# Substitutions in an antibody Fv against a Nannocystis putative lipoic acid-binding regulatory protein

Target sequence: MSGSTHRPDETRRAPAREAILAAHNFPGEYTIKAFGPADDEFRVAAVDLAHGVVGPARLVVSERRTRSGDRLCLTLTLHAEQVEEVEEVYARLYSLPAVLLIF

Starting Fv: VH: QVQLVQSGAEVKKPGASVKVSCKASGYTFTSYYMHWVRQAPGQGLEWIGYIDPYYGTTYYNQKFKNRVTMTRDTSTSTAYMELSRLRSEDTAVYYCARGDTPHVPGGLGFDIWGQGTTLTVSS VL: DIQMTQSPSSLSASVGDRVTITCKASQSIQKNGISLLNWYQQKPGKAPKLLIYAADFLESGVPSRFSGSGSGTDFTLTISPVQAEDFATYYCQQGLSSPYTFGAGTKLELK

Predicted structure:
């Protein structure tokens, strides 16, 4: 099959900087969804890592848990000044051993 | 307010073409994949394909590959779908829909939908 | 291509009932422990509305009487208790790989 017309469906890596910049203006809002175990250790660690990059005034956090209570989806809305902040949040989230999937 | 607004209803003869537009507002148009989905009368939802509005690259359901073209105009935040060599079986409502996640085409579903464009193909 | 089989094709219920709709994928739609199964509600003449993503996560603004469960290939949507506004058609969809196929739909009708 020659010639793919879409980006690879690889979600364990940060998007390419070029893709982020073409799709977003900075300063601006960027939303990241991170999936992991539904425990306070994962939740607190992920939120703290994001706070370390943008600070609490520029981060909105919401969460959803599965009905069974075993999985957590954190929605991290960054009010980022520059693309480098988005990239750094992705990098820190991927450093968490418990993270399952990031979108 | 995030919304997708589509062009109006179309009536076409077999063999003709149709081009449906989908104008996005309230969000960064190029940051989310745009999908097209159709629904024939009394039938279910059928995925047609997507466009990456950042690169302009497309992926089509093989059922439509030789008859569908998806494009966009980033200056107007508008996606387009053109379907050619129309048949009566192409009679349907055509929806544009935004993927819920940036930079991933399918993933977590389609969170914003256009209102639909009715296409009728009849002799 | 991943086929999505929904059942039943239709069912009747009264307000207050508990209903369950099933969806089966022809192969696993799980990635890194997350099943990429989405549920939509569609009322006549309207566009579909996303209810549930990734099998069991409620979309913002969706009432908690909707819940999803399952993993891998076998999934359910549960509505309990059914309300008057819930009479609609429900679709599952896999989000793992293109073509992003839908189930054929389940019509929930007032008894």
């Amino acid at each position: 099959m020659s010639g793919s017309t879409h980006r690879p469906d690889e979600t364990r890596r940060a998007p390419a900087r070029e893709a982020i910049l073409a799709a977003h203006n900075f300063p601006g809002e960027y939303t990241i969804k991170a999936f992991g175990p539904a425990d306070d250790e994962f939740r607190v660690a992920a939120v703290d890592l994001a706070h370390g990059v943008v600070g609490p005034a520029r981060l909105v956090v919401s969460e959803r848990r599965t009905r069974s209570g075993d999985r957590l989806c954190l929605t991290l809305t960054l009010h980022a000044e520059q693309v480098e902040e988005v990239e750094e949040v992705y990098a820190r989230l991927y450093s968490l051993p418990a993270v399952l999937l990031i979108f | 307010q995030v919304q997708l607004v589509q062009s109006g209803a179309e009536v076409k003869k077999p063999g003709a073409s149709v081009k449906v537009s989908c104008k996005a507002s309230g969000y960064t148009f190029t940051s989310y994949y745009m999908h097209w989905v159709r629904q024939a009368p009394g039938q279910g939802l059928e995925w047609i394909g997507y466009i990456d509005p950042y690169y302009g690259t497309t992926y089509y359901n093989q059922k439509f590959k030789n008859r569908v073209t998806m494009t966009r105009d980033t200056s107007t935040s508008t996606a387009y779908m053109e379907l050619s060599r129309l048949r009566s079986e192409d009679t349907a409502v055509y929806y544009c829909a935004r993927g819920d996640t940036p930079h991933v085409p399918g993933g977590l579903g389609f969170d914003i939908w256009g209102q639909g464009t009715t296409l009728t193909v009849s002799s | 291509d991943i086929q999505m089989t929904q059942s039943p094709s239709s069912l009747s219920a009264s307000v207050g009932d508990r209903v369950t709709i099933t969806c089966k994928a022809s192969q696993s739609i799980q990635k890194n422990g997350i099943s990429l199964l989405n549920w939509y509600q569609q009322k006549p003449g309207k566009a579909p509305k996303l209810l549930i993503y990734a099998a069991d996560f409620l979309e913002s603004g969706v009432p908690s009487r909707f819940s999803g469960s399952g993993s891998g290939t076998d999934f359910t949507l549960t509505i309990s208790p059914v309300q008057a506004e819930d009479f609609a058609t429900y679709y599952c969809q896999q989000g793992l790989s293109s073509p992003y196929t839908f189930g054929a739909g389940t019509k929930l009708e007032l008894k």

The target was a putative lipoic acid-binding regulatory protein from Nannocystis. Its residues carry no prefix here, while antibody residues are marked H: (heavy) or L: (light) and numbered sequentially along each chain.

The site centred on a face of strands with a hydrophobic patch (Phe35, Leu100, Leu101, Phe103) bordered by basic residues (Lys33, Arg64, Arg71). CDR-H3, CDR-L1 and CDR-L2 covered this face, and CDR-H2 reached the N-terminal segment and the helix at Ala22. All structures and binding effects were computed, and only experiments could confirm them. Each design was built on and compared with the reference, the best design up to that point.

## 1. H:T28F/H:L108F/L:S60Q

The predicted effect of H:T28F/H:L108F/L:S60Q was strongly negative, and the complex could not be modelled reliably. H:Leu108 had rested against Lys33, Phe35 and Phe103, whereas H:Thr28 and L:Ser60 had only grazed the target. A rigid ring may have crowded the leucine's space, though that substitution was not tested alone.

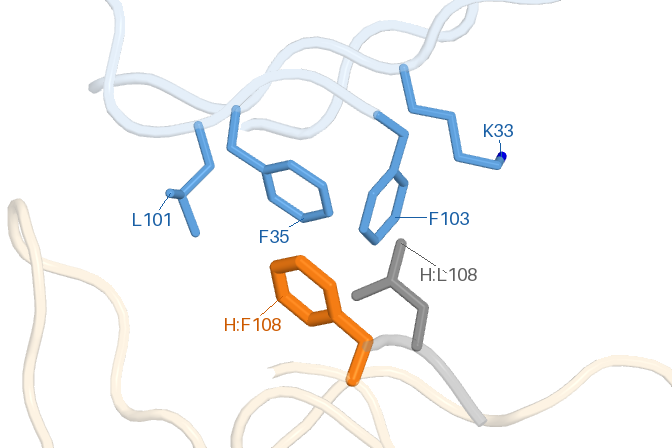
H:L108F, with the old side chain in gray, the new one in orange, and target residues Lys33, Phe35, Leu101 and Phe103 in blue. Only one of the repeated predictions is pictured each time, with dashes for its possible hydrogen bonds; some don't hold up in repeat predictions, and the text doesn't count them.

## 2. H:T58N/L:K31Y/L:Y100K

With H:T58N/L:K31Y/L:Y100K, predicted binding was weaker. H:Thr58 had shared a backbone hydrogen bond with Thr5, L:Lys31 had lain against Leu101, and L:Tyr100 had made no persistent contact. The variant's placement was too uncertain to show which change mattered.

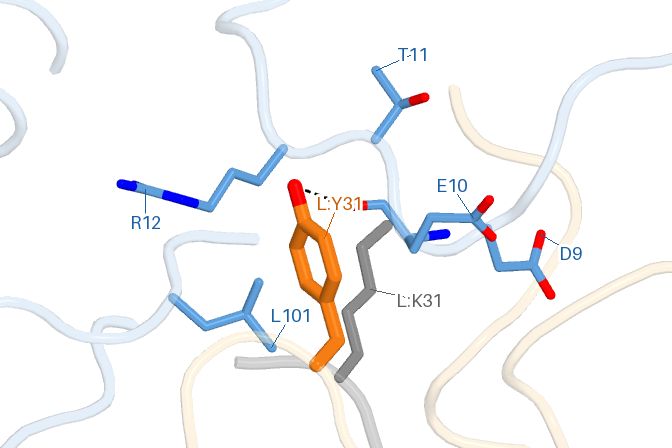
L:K31Y beside target residues Asp9, Glu10, Arg12 and Leu101.

## 3. H:D52W/H:T101S/L:F57Y

H:D52W/H:T101S/L:F57Y scored far below the reference and gave no dependable binding mode. L:Phe57 had been nestled among Phe35, Arg64 to Thr66 and Arg71 to Cys73, where an added hydroxyl might be hard to bury. Serine also removed a methyl group from H:Thr101, a neighbour of Phe103, and tryptophan added bulk where H:Asp52 had no regular target partner.

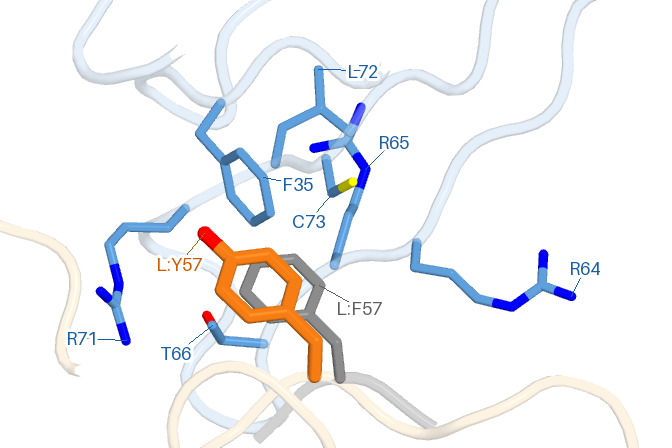
L:F57Y among target residues Phe35, Arg64 to Thr66 and Arg71 to Cys73.

## 4. H:Y33E/H:Y50D/H:V104F

H:Y33E/H:Y50D/H:V104F was predicted to be deleterious. Two tyrosines with little or no target contact became acids, and H:Val104, which had leaned on Phe103, became a larger aromatic. Lost support for the loops or crowding near Phe103 could have been responsible, but no reliable structure emerged to tell them apart.

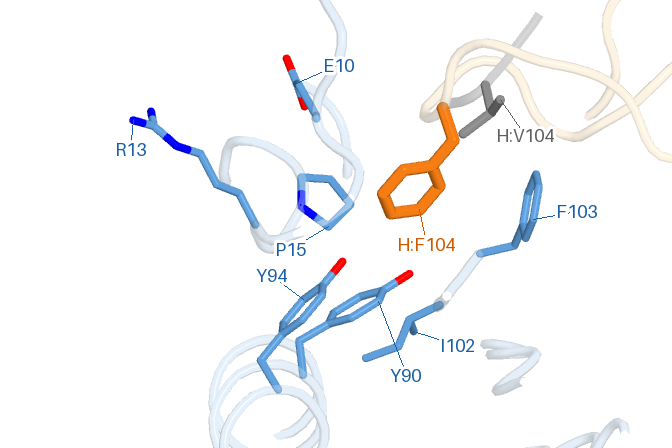
H:V104F with target residues including Pro15, Ile102 and Phe103.

## 5. H:T30L/H:P102R/L:K31E/L:S97R

With H:T30L/H:P102R/L:K31E/L:S97R, predicted binding was stronger, and this design became the reference. H:Leu30 packed against Ala23, which threonine had only brushed. H:Arg102 reached Ala19 and hydrogen-bonded to its backbone, whereas proline, which has no donor, had merely skimmed Thr31. L:Glu31 kept the Leu101 contact despite the charge reversal, and L:Arg97, like serine, found no lasting partner.

Elsewhere, the L:Gly33 backbone gained a hydrogen bond to Arg71, while H:Thr101 left Phe103 and H:His103 lost its bond to Tyr30. A better hold on the helix was a plausible source of the gain, although no substitution was isolated.

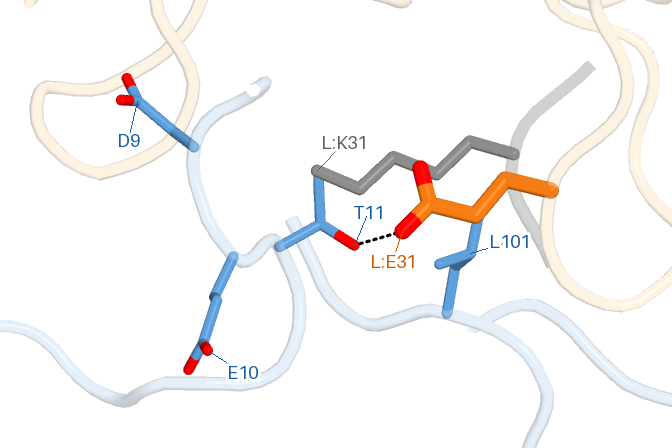
L:K31E beside target residues Asp9, Glu10, Thr11 and Leu101.

## 6. H:T57D/H:V104T/L:D56E

H:T57D/H:V104T/L:D56E scored above the reference and was carried forward. L:Glu56 stayed against Thr66 but lost aspartate's bond to the Arg67 backbone and lay near the like-charged Asp70. H:Thr104 touched Phe103 more lightly than valine had, and heavy position 57 remained unengaged.

These local changes did not explain the gain, which may have been indirect. H:Thr101 returned to Phe103, and H:Arg102 exchanged its packing on Ala19 for contact with Tyr30 and a hydrogen bond to His24, although L:Ser60 lost a bond to Arg64.

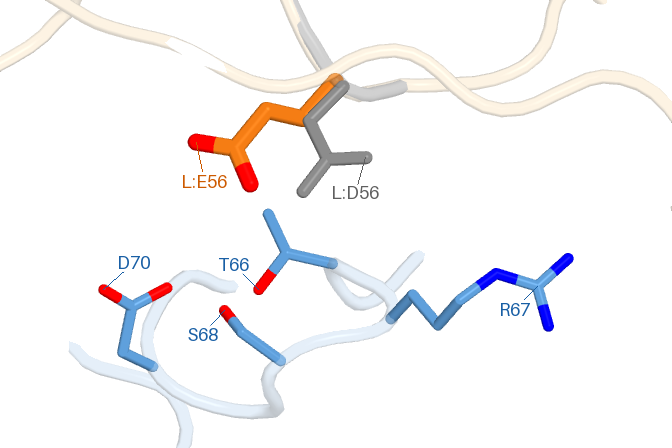
L:D56E next to target residues Thr66, Arg67, Ser68 and Asp70.

## 7. H:Y50R/H:G106E/L:Y53F/L:L58Y

H:Y50R/H:G106E/L:Y53F/L:L58Y was predicted to be very harmful. In the reference, H:Tyr50 lay against Pro8 and hydrogen-bonded to Glu10. Arginine did neither, and the Fv shifted, losing packing at Ala19, Ala23 and Phe103.

H:Glu106 gained a backbone bond to Arg12, L:Phe53 added Arg64 and Cys73 to its Phe35 contact, and L:Tyr58 bonded to Arg67 in place of Arg64. These new contacts apparently could not make up for the disturbed fit.

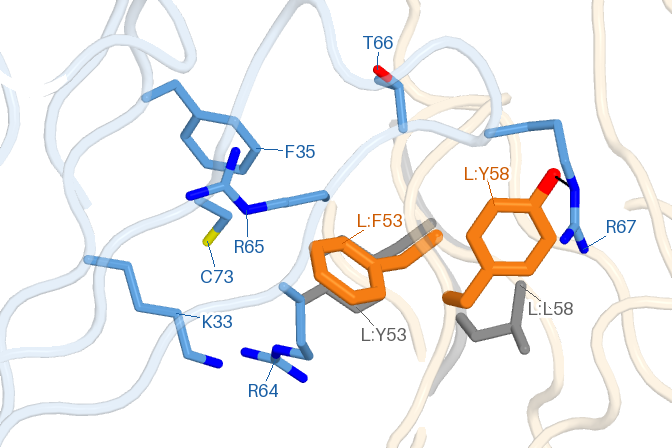
L:Y53F/L:L58Y with target residues including Phe35, Arg64, Arg67 and Cys73.

## 8. H:Y50V/H:Y59W/H:D100E/L:I34V

Predicted binding was much weaker for H:Y50V/H:Y59W/H:D100E/L:I34V. H:Val50 lost the Glu10 hydrogen bond and scarcely reached Pro8. L:Val34, one carbon smaller than isoleucine, kept Phe35, Leu100 and Leu101 but gave up Arg71. H:Trp59 added Pro8 to its Arg7 contact, and H:Glu100 only grazed Lys33. Together with design 7, this suggested a role for H:Tyr50, though it was never changed alone.

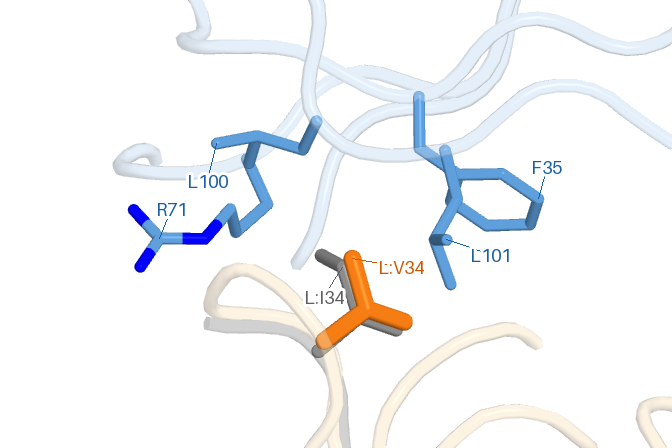
L:I34V among target residues Phe35, Arg71, Leu100 and Leu101.

## 9. H:L108K/L:N32P/L:R97N

H:L108K/L:N32P/L:R97N had a large negative predicted effect and left the binding mode unresolved. Lysine put a charge where H:Leu108 had met Phe35, Phe103 and the positive Lys33. Proline removed the donors of L:Asn32, which had bonded to the Leu100 backbone. Either could have outweighed any relief from removing L:Arg97, whose charge sat near Arg7.

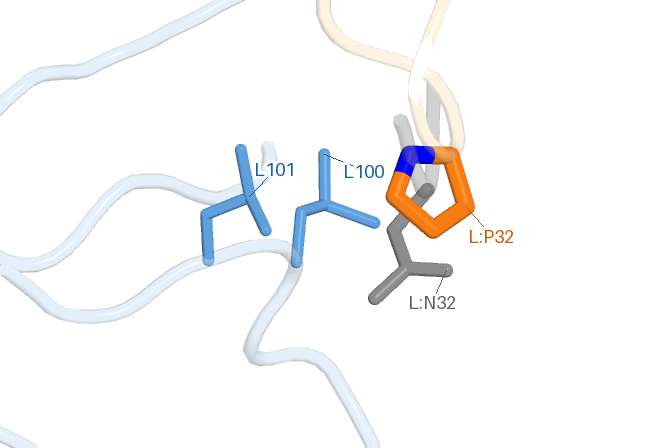
L:N32P, overlaid on the reference pose, with target residues Leu100 and Leu101.

## 10. H:S31A

H:S31A was predicted to be beneficial and was kept. Serine had hydrogen-bonded to His24, while alanine made only glancing contact with Ala23 and His24. H:Arg102 also lost its bond to His24, so the contacts did not account for the improvement. Possibly the serine's bond had not repaid the cost of stripping water from its hydroxyl.

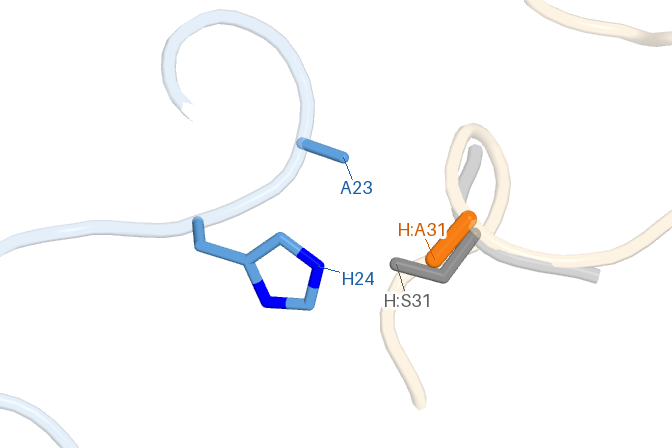
H:S31A beside target residues Ala23 and His24.

## 11. H:A31M

H:A31M scored far below the reference. Methionine packed more fully against Ala23 and His24, but the CDR-H3 contacts changed: H:His103 moved from Ala19 to Arg12 and Arg13, and H:Thr101 lost Phe103. With alanine ahead of both serine and methionine, this position seemed to suit a small nonpolar side chain that left the neighbouring loop undisturbed.

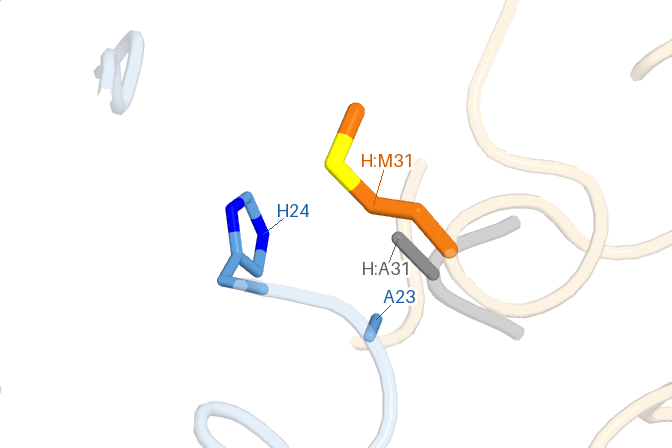
H:A31M beside target residues Ala23 and His24.

## 12. H:R102H

The predicted effect of H:R102H was negative. In the reference, arginine lay against Tyr30 and Thr31 and hydrogen-bonded to the Thr31 backbone. Histidine held no consistent contact, probably because it was too short to span the gap. This single substitution gave direct support to H:Arg102.

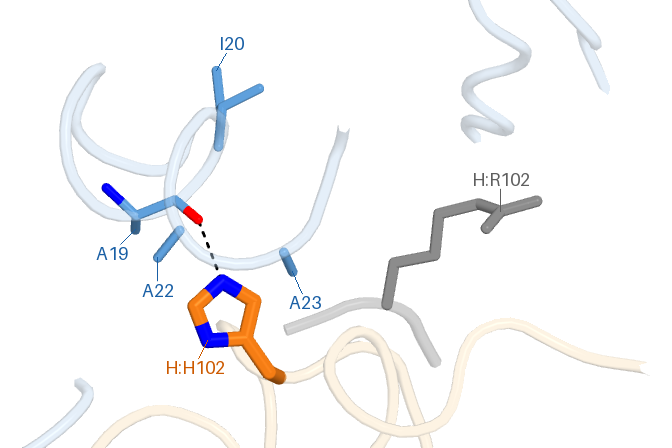
H:R102H, with the reference overlaid on the new pose, near target residues Ala19, Ile20, Ala22 and Ala23.

## 13. H:Y59V/H:R102S/L:R97E

H:Y59V/H:R102S/L:R97E weakened predicted binding. Valine lost the tyrosine's packing against Arg7 and Pro8, and H:Ser102 only skimmed Tyr30 and Thr31, without the backbone bond. L:Glu97 removed a like-charge pairing with Arg7, but also lost the packing there and formed no salt bridge. Shorter side chains appeared to leave the target out of reach.

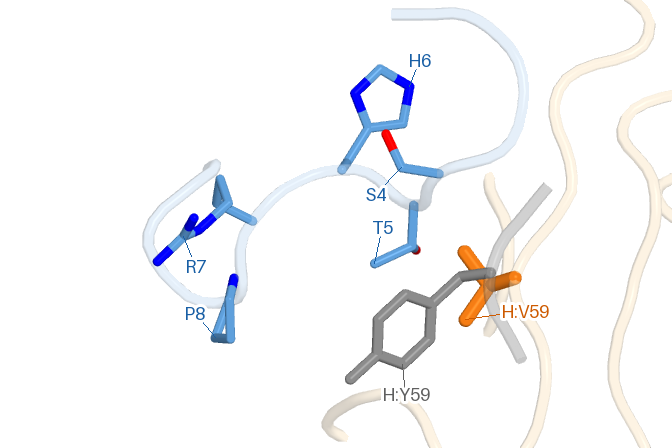
H:Y59V alongside target residues Ser4 to Pro8.

## 14. H:R102L/L:E31Q/L:I34M

H:R102L/L:E31Q/L:I34M was predicted to be strongly deleterious. H:Leu102 lost Tyr30 and Thr31. L:Gln31 stayed on Leu101 but, being neutral, could not keep the salt bridge that glutamate had by then formed with Arg12. L:Met34 retained isoleucine's partners. Elsewhere, H:Leu30, H:Tyr50 and H:Thr101 each lost an interaction. The missing polar links were the likelier cause, although their effects were not separated.

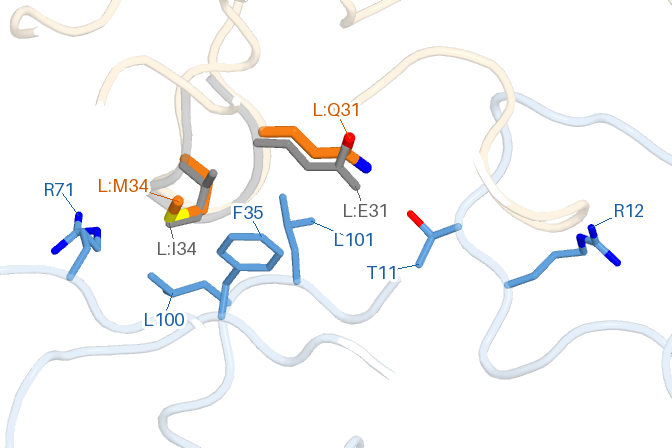
L:E31Q/L:I34M with target residues including Arg12, Phe35, Arg71 and Leu101.

## 15. H:Y54K/H:L108W/L:I34S/L:E56Y

For H:Y54K/H:L108W/L:I34S/L:E56Y, predicted binding was far weaker, and the Fv could not be placed with confidence. H:Tyr54 had covered Glu18, Ala19 and Ala22, and L:Glu56 had touched Thr66. H:Leu108 and L:Ile34 had both pressed on Phe35, so enlarging one while making the other small and polar may have spoiled the hydrophobic centre.

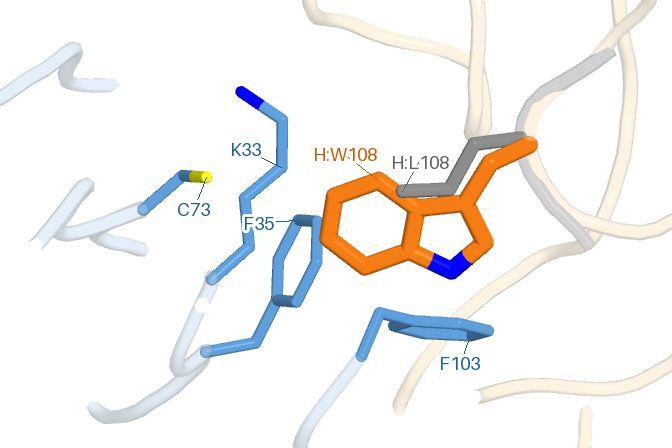
H:L108W, overlaid on the reference pose, with target residues Lys33, Phe35, Cys73 and Phe103.

## 16. L:G33Q

L:G33Q was predicted to be roughly neutral and was not retained. Glutamine preserved glycine's backbone bond to Arg71, added a side-chain bond to it and lay against Leu100, while H:Tyr50 gained packing on Glu10. The cost of ordering a flexible side chain may have offset these additions.

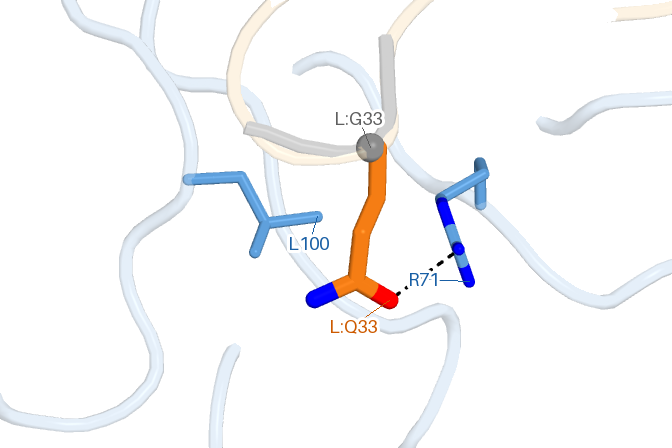
L:G33Q with target residues Arg71 and Leu100.

## 17. H:T101M/H:T104E/L:L36W

The predicted effect of H:T101M/H:T104E/L:L36W was sharply negative, with no trustworthy model of the complex. H:Thr101 had packed against Phe103, and H:Thr104 and L:Leu36 had lightly touched it. All three replacements were larger, which suggested limited room around that ring.

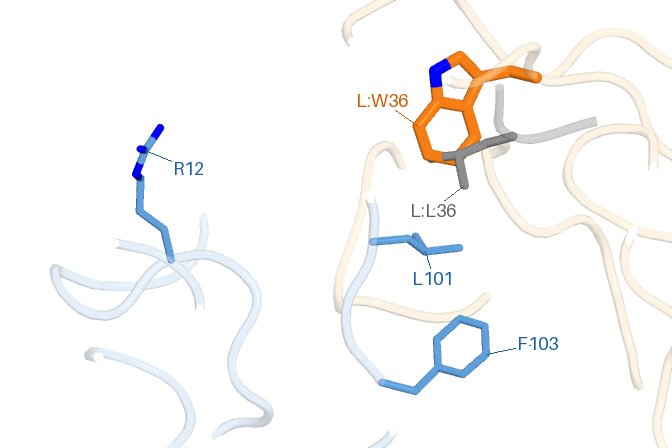
L:L36W near target residues Arg12, Leu101 and Phe103.

## 18. H:T28S/H:D100S/L:G33K

H:T28S/H:D100S/L:G33K was predicted to be helpful and became the reference. H:Ser28 replaced threonine's packing on Ala23 with a hydrogen bond to its backbone. L:Lys33 kept the backbone bond to Arg71 and added contact with Leu100, although similar packing had brought no net gain in design 16. Neither H:Asp100 nor H:Ser100 engaged the target steadily. H:Arg102 gained packing on His24, and L:Gly95 lost a backbone bond to Arg12. The benefit could not be assigned to one substitution.

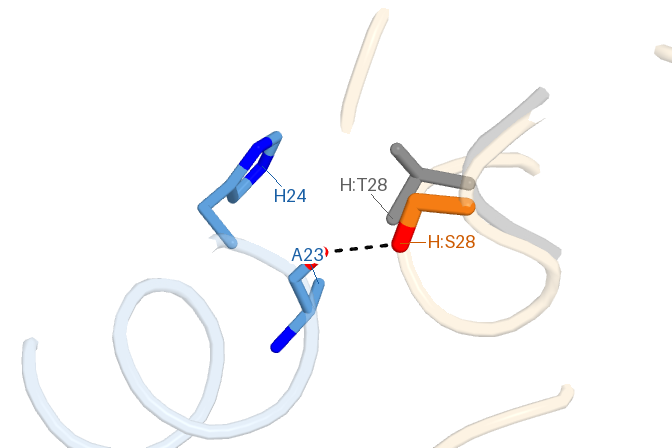
H:T28S beside target residues Ala23 and His24.

## Final design and target preferences

Design 18 was the best overall and scored far above the starting Fv, with a confidently modelled interface. It carried H:T28S/H:T30L/H:S31A/H:T57D/H:D100S/H:P102R/H:V104T and L:K31E/L:G33K/L:D56E/L:S97R.

Final Fv: VH: QVQLVQSGAEVKKPGASVKVSCKASGYSFLAYYMHWVRQAPGQGLEWIGYIDPYYGDTYYNQKFKNRVTMTRDTSTSTAYMELSRLRSEDTAVYYCARGSTRHTPGGLGFDIWGQGTTLTVSS VL: DIQMTQSPSSLSASVGDRVTITCKASQSIQENKISLLNWYQQKPGKAPKLLIYAAEFLESGVPSRFSGSGSGTDFTLTISPVQAEDFATYYCQQGLRSPYTFGAGTKLELK

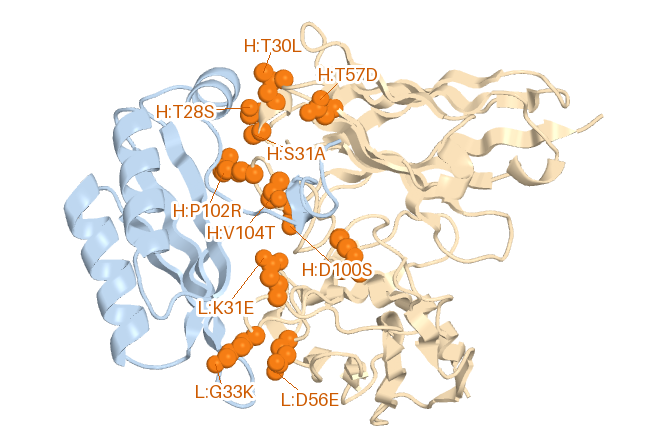
The final complex, with the target in pale blue, the Fv in pale orange and side chains that differ from the start as orange spheres.

The predictions favored keeping the hydrophobic centre around Phe35: an aromatic ring at L:Phe57 and medium aliphatic side chains at H:Leu108 and L:Ile34. Around it, they favored the donor L:Asn32 for the Leu100 backbone, the acid L:Glu31 for Arg12, and the long donor H:Arg102 for Tyr30 and the Thr31 backbone. The helix around Ala22 was met by H:Leu30 and H:Tyr54, with small residues at H:Ser28 and H:Ala31. In the final model, H:Tyr59, H:Pro105, L:Ser98 and L:Tyr100 held the stretch from Arg7 to Asp9.

The predictions disfavored bulk at heavy position 31 or around Phe103, aromatic or charged replacements for H:Leu108, shorter residues in place of H:Arg102, and loss of H:Tyr50. Of these preferences, only those at heavy positions 31 and 102 were isolated by single substitutions. New contacts were a poor guide to predicted binding when they displaced existing ones.